Designing an antibody Fv against a bacterial YlxP-like protein

Target, the YlxP-like protein: MVVGILTVKLGIPGARSLKEKRKVVRSVKDRVKAKFNASIAEVANHDLHQTATLGVSVVSADAPHADSQLQKILSLINETALVSHVSTELLNINER

Starting antibody, heavy-chain and light-chain variable domains: VH: QITLKESGPTLVKPTQTLTLTCTFSGFSLSTSSGIVSWIRQPPGKALEWLASILQYVKANYNPSLKSRLTVTKDTSKNQVVLTMTNMDPVDTATYYCARVEDFALHYWGQGTLVTVSS VL: DIQMTQSPSSLSTSVGDRVTITCRASQDIGNFFAWYQQKPGKAPKLLIYDATTLQSGVASRFSGSGSGTDFTFTISSLQPEDVATYFCQQGASPPTTFGQGTKLEIK

This is the structural model for those sequences.
């Protein structure tokens, strides 16, 4: 079992309040959930109006599939918001 | 420490294709993702963004130059490659690669001057 | 495309003087804005990002202010090594665009 983890820092230039930011973040989360079997949440920078850090996780039987899912999720996010920083991690979890 | 270095020809004839390579150290394209950008500066003129590439995403190009530009990556060599077709004397400039952090260009290569002349 | 209008285009002043350079964006860019220093024959050096955040290793005499459309760069007391061209940049909307630059000289 492989767990894929994606961390992405977004920029939202048009947001003038936390409420406007949360609308954009919710839209991104909804779009990701609609296309992918993934968990997604804002994990840092909750108090910033124009910046959000999102965490994403996927579960897969193998590393290539998990990696492919993360790439597609990142591409979707990058179409909807500015991206400045990305990190990925694949965790291989032994099954017994 | 993160470093970037441009390499390639310094003299190109009109109509030829320019190929420039940006080589990195201090981070890996396979696991870490900054956005890598190509930027040029004609002598005495403003900086002009050419293209950017993110590890998992297609390259973005300056719309005014898109038909002439291709950016690819080679993660095994820790390199990003810029190709620019149909070079013209007006394309004479210093070409930089740079890495984006926090929506700004934090790390720059030293630049390479490319002269386009008959 | 977002146009960045920088002024003045050149400035000549004395060591110890306060220097002010302005940059105006053609539309609201929030704080997705940076200032760079470039010396002849060298790559640009990032001084300030997020409009007001001083880059690590940059002298405290440099500062930035503003948000939205109007941005200001200040050198509190000009030093001889500050002779350079200074550029602004917006990072809010592709394509990223730069000001034309301000050439700073010492009398």
């Amino acid at each position: 079992m492989v767990v894929g983890i994606l961390t992405v820092k977004l920029g939202i230039p048009g947001a003038r309040s936390l409420k406007e930011k949360r609308k954009v973040v919710r839209s991104v989360k909804d779009r990701v959930k609609a296309k992918f079997n993934a968990s997604i949440a804002e994990v840092a920078n909750h108090d910033l109006h124009q910046t959000a850090t999102l965490g994403v996780s996927v579960v897969s039987a193998d590393a290539p599939h998990a990696d492919s899912q993360l790439q597609k999720i990142l591409s979707l996010i990058n179409e909807t918001a500015l991206v400045s920083h990305v990190s990925t991690e694949l965790l291989n979890i032994n099954e017994r | 420490q993160i470093t970037l270095k441009e390499s390639g020809p310094t003299l190109v004839k009109p109509t030829q294709t320019l190929t420039l390579t940006c080589t990195f150290s201090g981070f890996s394209l396979s696991t870490s993702s900054g956005i890598v950008s190509w930027i040029r500066q004609p002598p005495g003129k403003a900086l002009e963004w050419l293209a950017s590439i993110l590890q998992y995403v297609k390259a973005n190009y300056n719309p005014s130059l898109k038909s002439r530009l291709t950016v690819t990556k080679d993660t095994s060599k820790n390199q990003v490659v810029l190709t620019m077709t149909n070079m013209d004397p007006v394309d004479t400039a210093t070409y930089y690669c740079a890495r984006v952090e926090d929506f700004a260009l934090h790390y720059w290569g030293q630049g390479t001057l490319v002269t386009v002349s008959s | 495309d977002i146009q960045m209008t920088q002024s003045p285009s050149s400035l000549s002043t004395s060591v110890g003087d306060r220097v002010t350079i302005t940059c105006r964006a053609s539309q609201d860019i929030g704080n997705f804005f940076a200032w760079y220093q470039q010396k002849p024959g060298k790559a640009p050096k990032l001084l300030i990002y997020d409009a007001t955040t001083l880059q690590s290793g940059v002298a405290s005499r440099f500062s930035g202010s503003g948000s939205g459309t109007d941005f200001t760069f200040t050198i509190s007391s000009l030093q001889p090594e500050d002779v350079a061209t200074y550029f602004c940049q917006q990072g809010a909307s592709p394509p990223t665009t730069f000001g034309q630059g301000t050439k700073l000289e010492i009398k």

Numbering is sequential along each chain and follows no antibody scheme. Antibody residues are labelled heavy-chain or light-chain, and all others belong to the target. The site spans the target's strand residues K9 to G11 and L82 to T88, a helical surface including Q71, L74 and N78, and loops bearing P13 and Q50.

At the start, heavy-chain S33 pairs its backbone with target V86, heavy-chain L54, Y56 and V57 gather around target L74, and heavy-chain F103 lies across both strands. Light-chain F32 covers the neighbouring loops. Every structure here, and every verdict on binding, is computed rather than measured.

Design 1. Do heavy-chain S30N and N60S with light-chain N31S and S93D make a better, worse or equivalent binder?

Prediction: A far worse binder. Of these positions, only light-chain N31 has a steady contact beforehand, a backbone hydrogen bond to target Q50. The variant cannot be placed reliably on the target, so contacts do not explain the loss. The starting antibody remains the baseline, the best design so far.

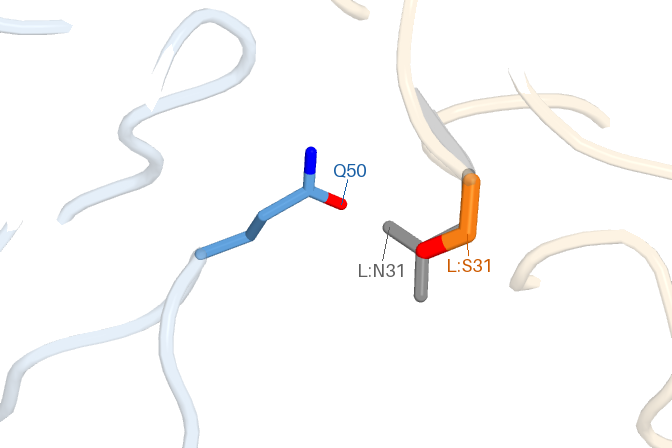
Light-chain N31S beside target Q50, with the old side chain gray, the new one orange and target residues blue. In every panel, a dashed line is a polar contact in that particular model; the text goes by what most predictions agree on, which may be fewer bonds.

Design 2. Do heavy-chain D102G and F103Y with light-chain A92D and P94L raise binding?

Prediction: They don't; they lower it sharply. In the baseline, heavy-chain D102 forms a salt bridge with target K9, heavy-chain F103 covers target L10, G11 and L82 to S84, and light-chain A92 rests against target P13. Removing the charge pair while adding polar groups to largely nonpolar contacts could be costly, but no dependable structure emerges to confirm this.

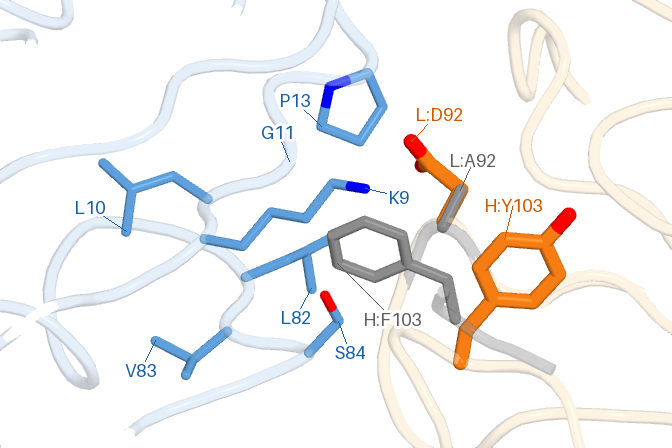
Heavy-chain F103Y and light-chain A92D overlaid on the baseline pose, near target L10, P13 and L82.

Design 3. If heavy-chain L54I, Y56F and D102I and light-chain F32Y were made, would binding suffer?

Prediction: Yes, severely. Phenylalanine lacks the hydroxyl of heavy-chain Y56, which hydrogen-bonds to target T88, and isoleucine cannot form the salt bridge to K9. Light-chain F32 also gains a hydroxyl where it fits against target G11 to P13, Q50 and L82. With four edits and no trustworthy pose, the cause stays open.

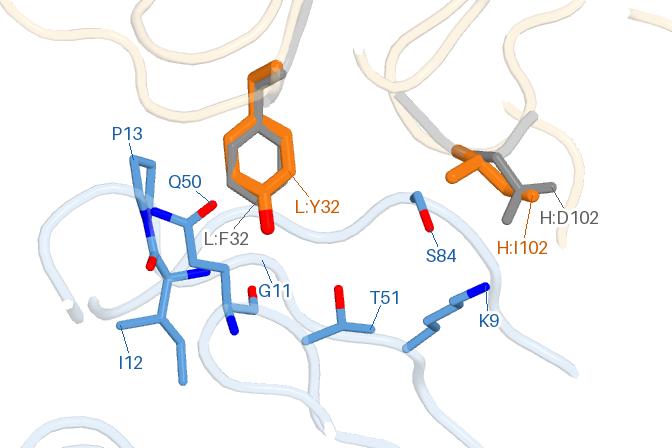
Light-chain F32Y and heavy-chain D102I overlaid on the baseline pose, near target K9, P13 and Q50.

Design 4. Will the target be bound less tightly after heavy-chain G34Y, V57L and F103W and light-chain P94R?

Prediction: No, more tightly. Heavy-chain Y34 meets target H85, where glycine had no steady partner. Heavy-chain L57 keeps target L74 and reaches along the helix to S75 and N78. Heavy-chain W103 still spans the strands, trading target V83 for K9.

Light-chain R94 only grazes target N78, as proline grazed L82, and heavy-chain L54 leaves target L74. Larger side chains probably fill the interface better, though none can take sole credit. All four edits enter the baseline.

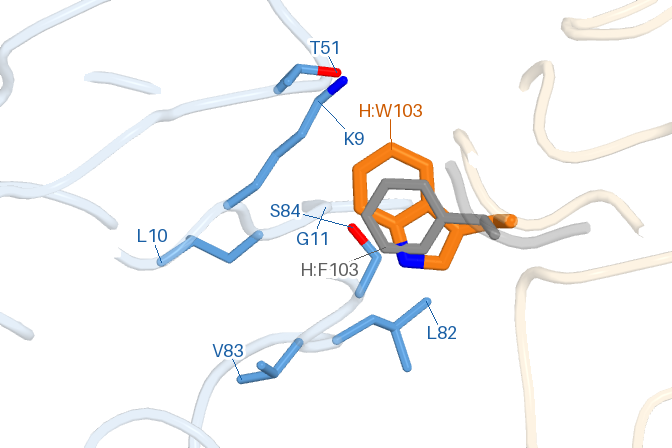
Heavy-chain F103W among target K9, L10, G11 and L82 to S84.

Design 5. If heavy-chain I35R were adopted, would it be worth keeping?

Prediction: Not especially; binding barely changes. Isoleucine leans on target S84, whereas arginine hydrogen-bonds to the backbone of V83. The new bond may merely repay the lost packing and the cost of drawing a charge out of water. The edit is not kept.

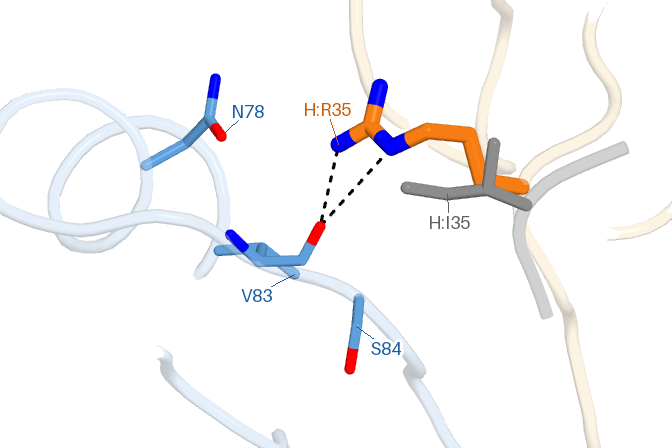
Heavy-chain I35R with target N78, V83 and S84.

Design 6. Does the variant with heavy-chain S30L and Y34R and light-chain F32I and G91Y bind more tightly than the baseline?

Prediction: No; binding is much weaker. Two aromatic rings disappear: heavy-chain Y34 from target H85, and light-chain F32 from the patch around target P13. A bulky ring also replaces light-chain G91, which skims target L82. Lost packing and crowding are both plausible, but the variant's pose is too uncertain to tell.

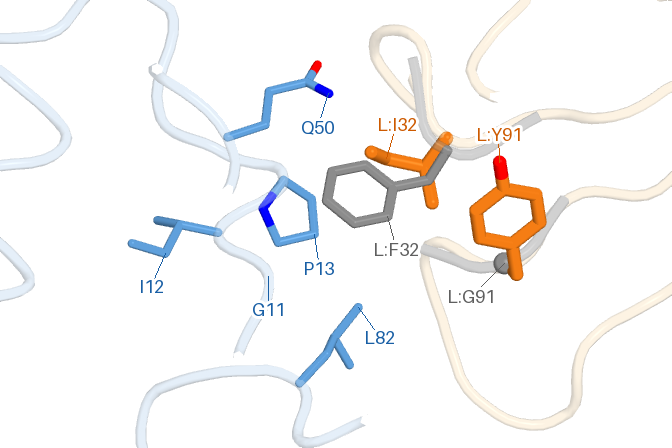
Light-chain F32I and G91Y overlaid on the baseline pose, near target P13, Q50 and L82.

Design 7. Is the heavy-chain I35Q variant a better, worse or equivalent binder?

Prediction: Equivalent. Glutamine only brushes target V83 and S84, giving up isoleucine's firmer contact with S84. Together with the arginine result, this suggests that the isoleucine's packing contributes little. The baseline stands.

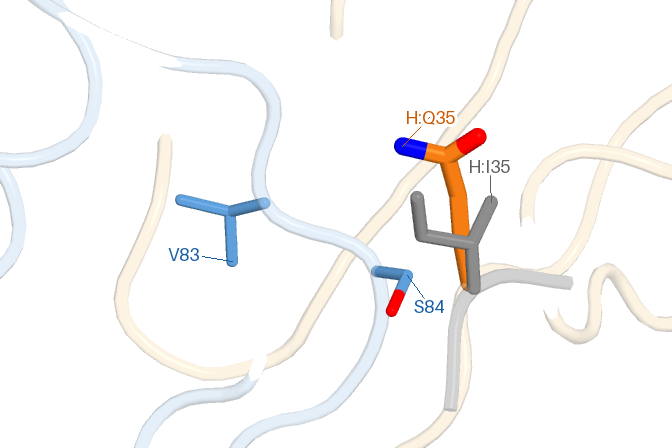
Heavy-chain I35Q beside target V83 and S84.

Design 8. Do heavy-chain L57T and W103H with light-chain N31S and R94S raise binding?

Prediction: They don't; it falls steeply. Heavy-chain L57 on the target's helix and heavy-chain W103 on its strands both become smaller and more polar, which probably strips away hydrophobic contact. No reliable pose is available, and the light-chain edits, near target Q50 and N78, may share the blame.

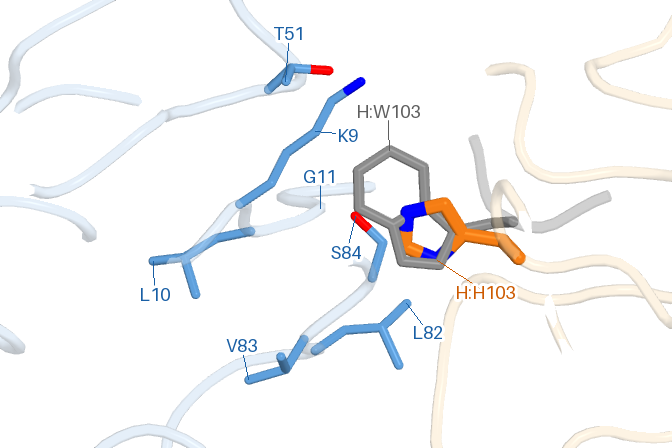
Heavy-chain W103H among target K9, L10, G11 and L82 to S84.

Design 9. If heavy-chain L54N were made, would binding suffer?

Prediction: Yes, it would. In the current baseline, leucine nestles against target V83 and V86, while asparagine hardly reaches V86. The two side chains are similar in shape, so this lone edit points to chemistry: a pair of valine side chains offers an amide no hydrogen bonds to replace those it makes with water.

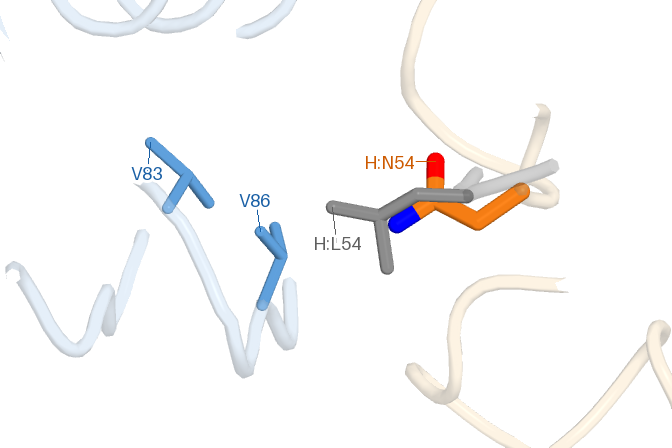
Heavy-chain L54N beside target V83 and V86.

Design 10. Will the target be bound less tightly after heavy-chain I35P?

Prediction: No, more tightly. Proline sits against target S84 as isoleucine does, and heavy-chain D102 gains a backbone hydrogen bond to that same serine. Since isoleucine, arginine and glutamine fare alike here, the benefit may come from proline's ring holding the backbone in a favorable shape. The edit joins the baseline.

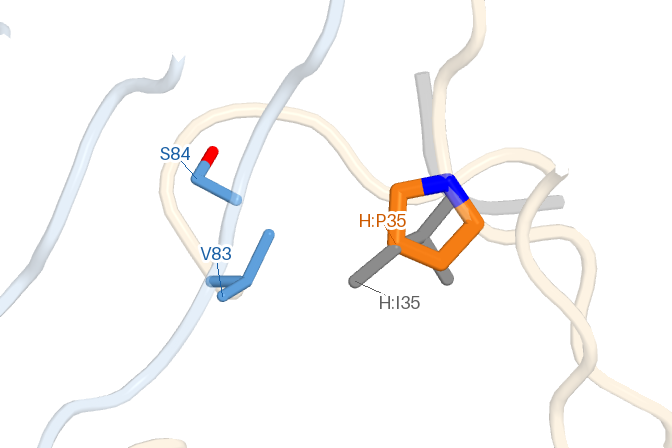
Heavy-chain I35P beside target V83 and S84.

Design 11. Would heavy-chain S33R with light-chain D28E, G91N and R94K be worth keeping?

Prediction: No, binding declines. Heavy-chain R33 retains the backbone pairing with target V86 and adds packing against V86 and S87. However, light-chain D28E loses a salt bridge to target R16, and light-chain R94K loses a faint contact with N78, although both preserve charge. Heavy-chain S32 also drops its hydrogen bond to target H85, and heavy-chain L54 leaves target V83. These losses apparently outweigh the gain.

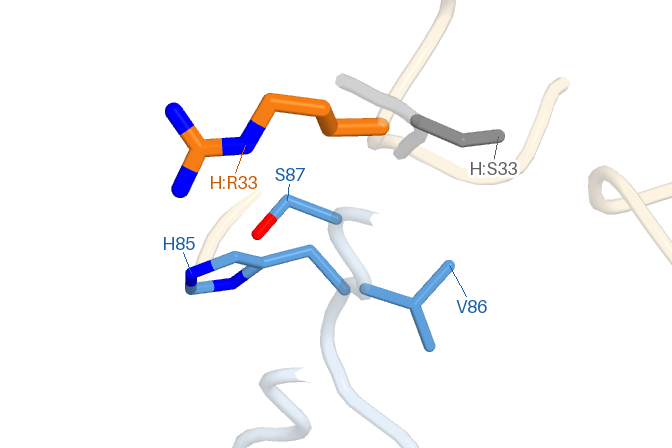
Heavy-chain S33R along target H85, V86 and S87.

Design 12. Does the variant with heavy-chain L54I and light-chain P95H bind more tightly than the baseline?

Prediction: Yes, it does. Heavy-chain I54 keeps target V86 and exchanges V83 for H85, while heavy-chain L57 takes over target V83. Light-chain position 95 has no steady target contact either way, but neighbouring light-chain R94 now hydrogen-bonds to the backbones of target N78 and A81, perhaps because removing a proline lets the loop adjust.

In exchange, heavy-chain Y56 loses contact with target D67, heavy-chain D102 with target S84, and light-chain F32 with target L82. Either edit could drive the gain, and both are carried forward.

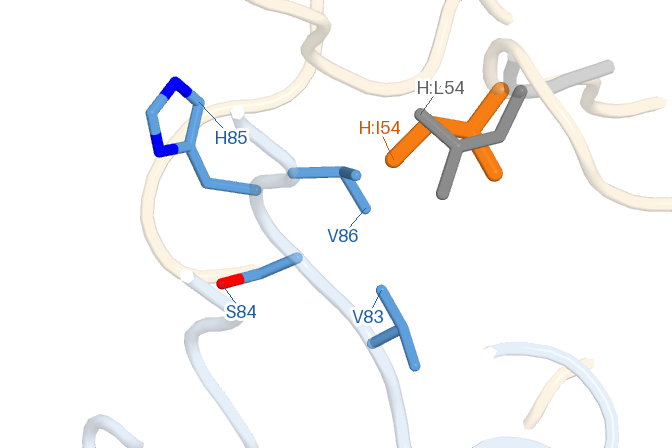
Heavy-chain L54I along target V83 to V86.

Design 13. Does heavy-chain S32D give a better, worse or equivalent binder?

Prediction: An equivalent one. Serine and aspartate each hydrogen-bond to target H85. A short polar side chain seems sufficient, with no evident reward for the charge, so serine stays.

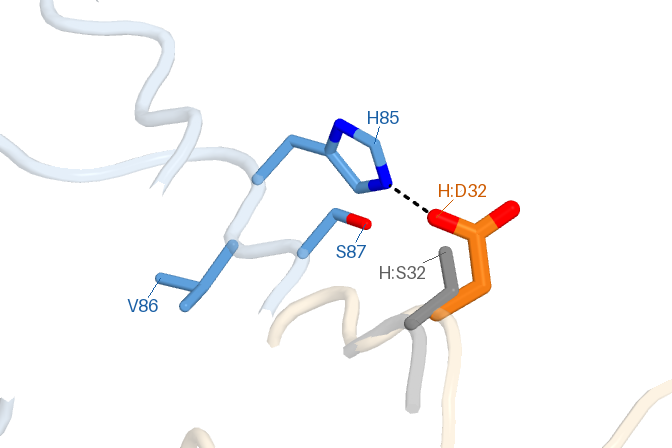
Heavy-chain S32D beside target H85, V86 and S87.

Design 14. Do heavy-chain D102N and light-chain N31G raise binding?

Prediction: They don't; binding is flat. Heavy-chain N102 replaces the salt bridge to target K9 with a hydrogen bond, suggesting that a neutral partner can serve. Light-chain G31 keeps the backbone hydrogen bond to target Q50 despite having no side chain. Neither edit is adopted.

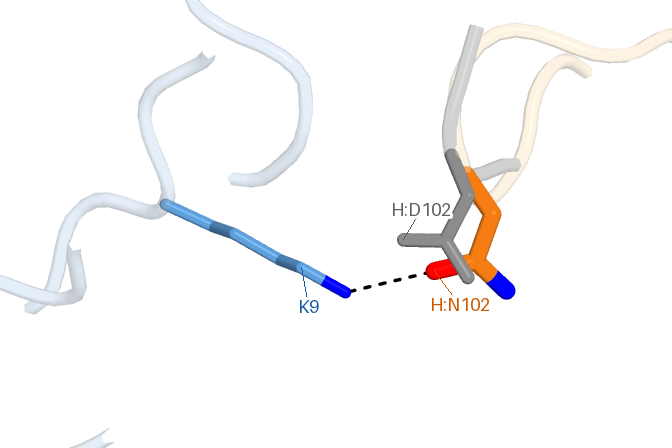
Heavy-chain D102N beside target K9.

Design 15. If heavy-chain S33W and I54L were made, would binding suffer?

Prediction: No, it would hold steady. Tryptophan preserves the backbone pairing with target V86 and also lies against that residue. The restored leucine contacts target V83 instead of H85 and V86, and heavy-chain Y56 loses both its packing and its hydrogen bond with target T88. Gains and losses may cancel, and the baseline is unchanged.

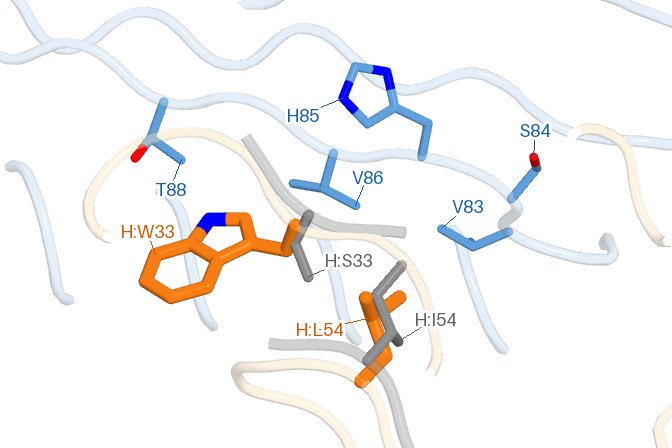
Heavy-chain S33W and I54L with target V83 to V86 and T88.

Design 16. Will the target be bound less tightly after heavy-chain S30A and S32D?

Prediction: No, about equally tightly. Alanine just reaches target T88, where serine had no steady contact, and aspartate again keeps the bond to H85. Heavy-chain Y56 regains target D67 but loses its hydrogen bond to T88, so that bond appears dispensable here. The edits are not kept.

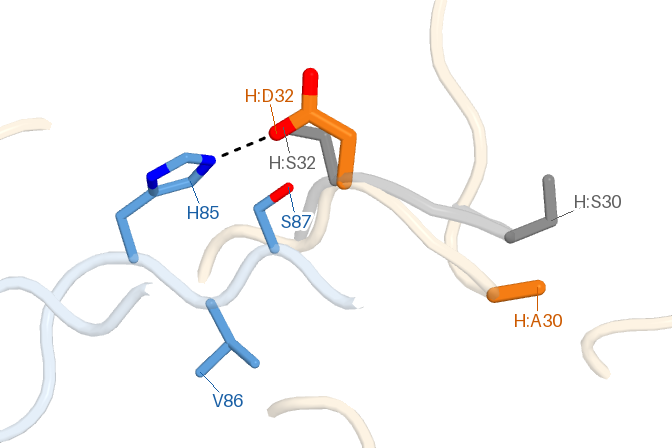
Heavy-chain S32D and S30A near target H85, V86 and S87.

Design 17. Would heavy-chain S33L, Y34N, P35Y and Y56S be worth keeping?

Prediction: No, binding declines with them. Heavy-chain L33 still pairs with target V86, both it and heavy-chain N34 hydrogen-bond to target H85, and heavy-chain Y35 meets target V83 instead of S84. Heavy-chain S56, however, scarcely reaches target Q71 and L74 and loses T88 entirely. Losing that broad aromatic contact is a likely cost, though removing the proline and the ring against H85 may matter too.

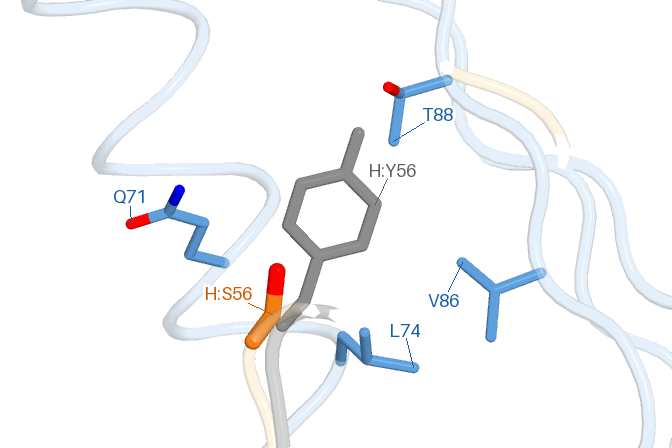
Heavy-chain Y56S with target Q71, L74, V86 and T88.

The best design overall is design 12, predicted to bind far better than the start, with a confidently modelled interface. It carries heavy-chain G34Y, I35P, L54I, V57L and F103W and light-chain P94R and P95H.

Its sequence: VH: QITLKESGPTLVKPTQTLTLTCTFSGFSLSTSSYPVSWIRQPPGKALEWLASIIQYLKANYNPSLKSRLTVTKDTSKNQVVLTMTNMDPVDTATYYCARVEDWALHYWGQGTLVTVSS VL: DIQMTQSPSSLSTSVGDRVTITCRASQDIGNFFAWYQQKPGKAPKLLIYDATTLQSGVASRFSGSGSGTDFTFTISSLQPEDVATYFCQQGASRHTTFGQGTKLEIK

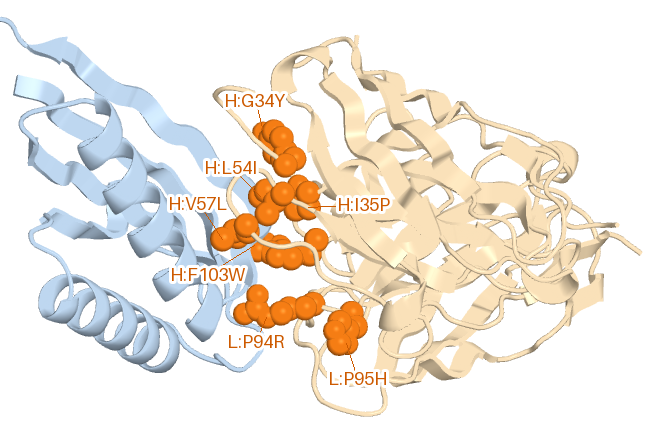
The whole final complex, with the target pale blue, the antibody pale orange and side chains that differ from the start as orange spheres.

For this target, the predictions favor backbone pairing along a strand, flanked by hydrophobic packing. Heavy-chain T31 and S33 pair with target T88 and V86, and the V86 pairing survives very different side chains. Nearby, they favor a short polar residue at heavy-chain 32 and proline at heavy-chain 35, the only gain traced to a single edit. Heavy-chain 54 and 57 suit leucine-sized aliphatic side chains facing target L74, V83 and V86, while aromatic rings at heavy-chain 34, 56 and 103 and light-chain 32 cover the surrounding surface.

The favored polar partners are aspartate or asparagine at heavy-chain 102 for target K9, aspartate at light-chain 28 for target R16, and arginine at light-chain 94 for the backbones of target N78 and A81. The predictions argue against a polar amide at heavy-chain 54 and, less certainly because those edits come in groups, against shrinking the aromatic contacts or leaving target K9 or R16 without a partner.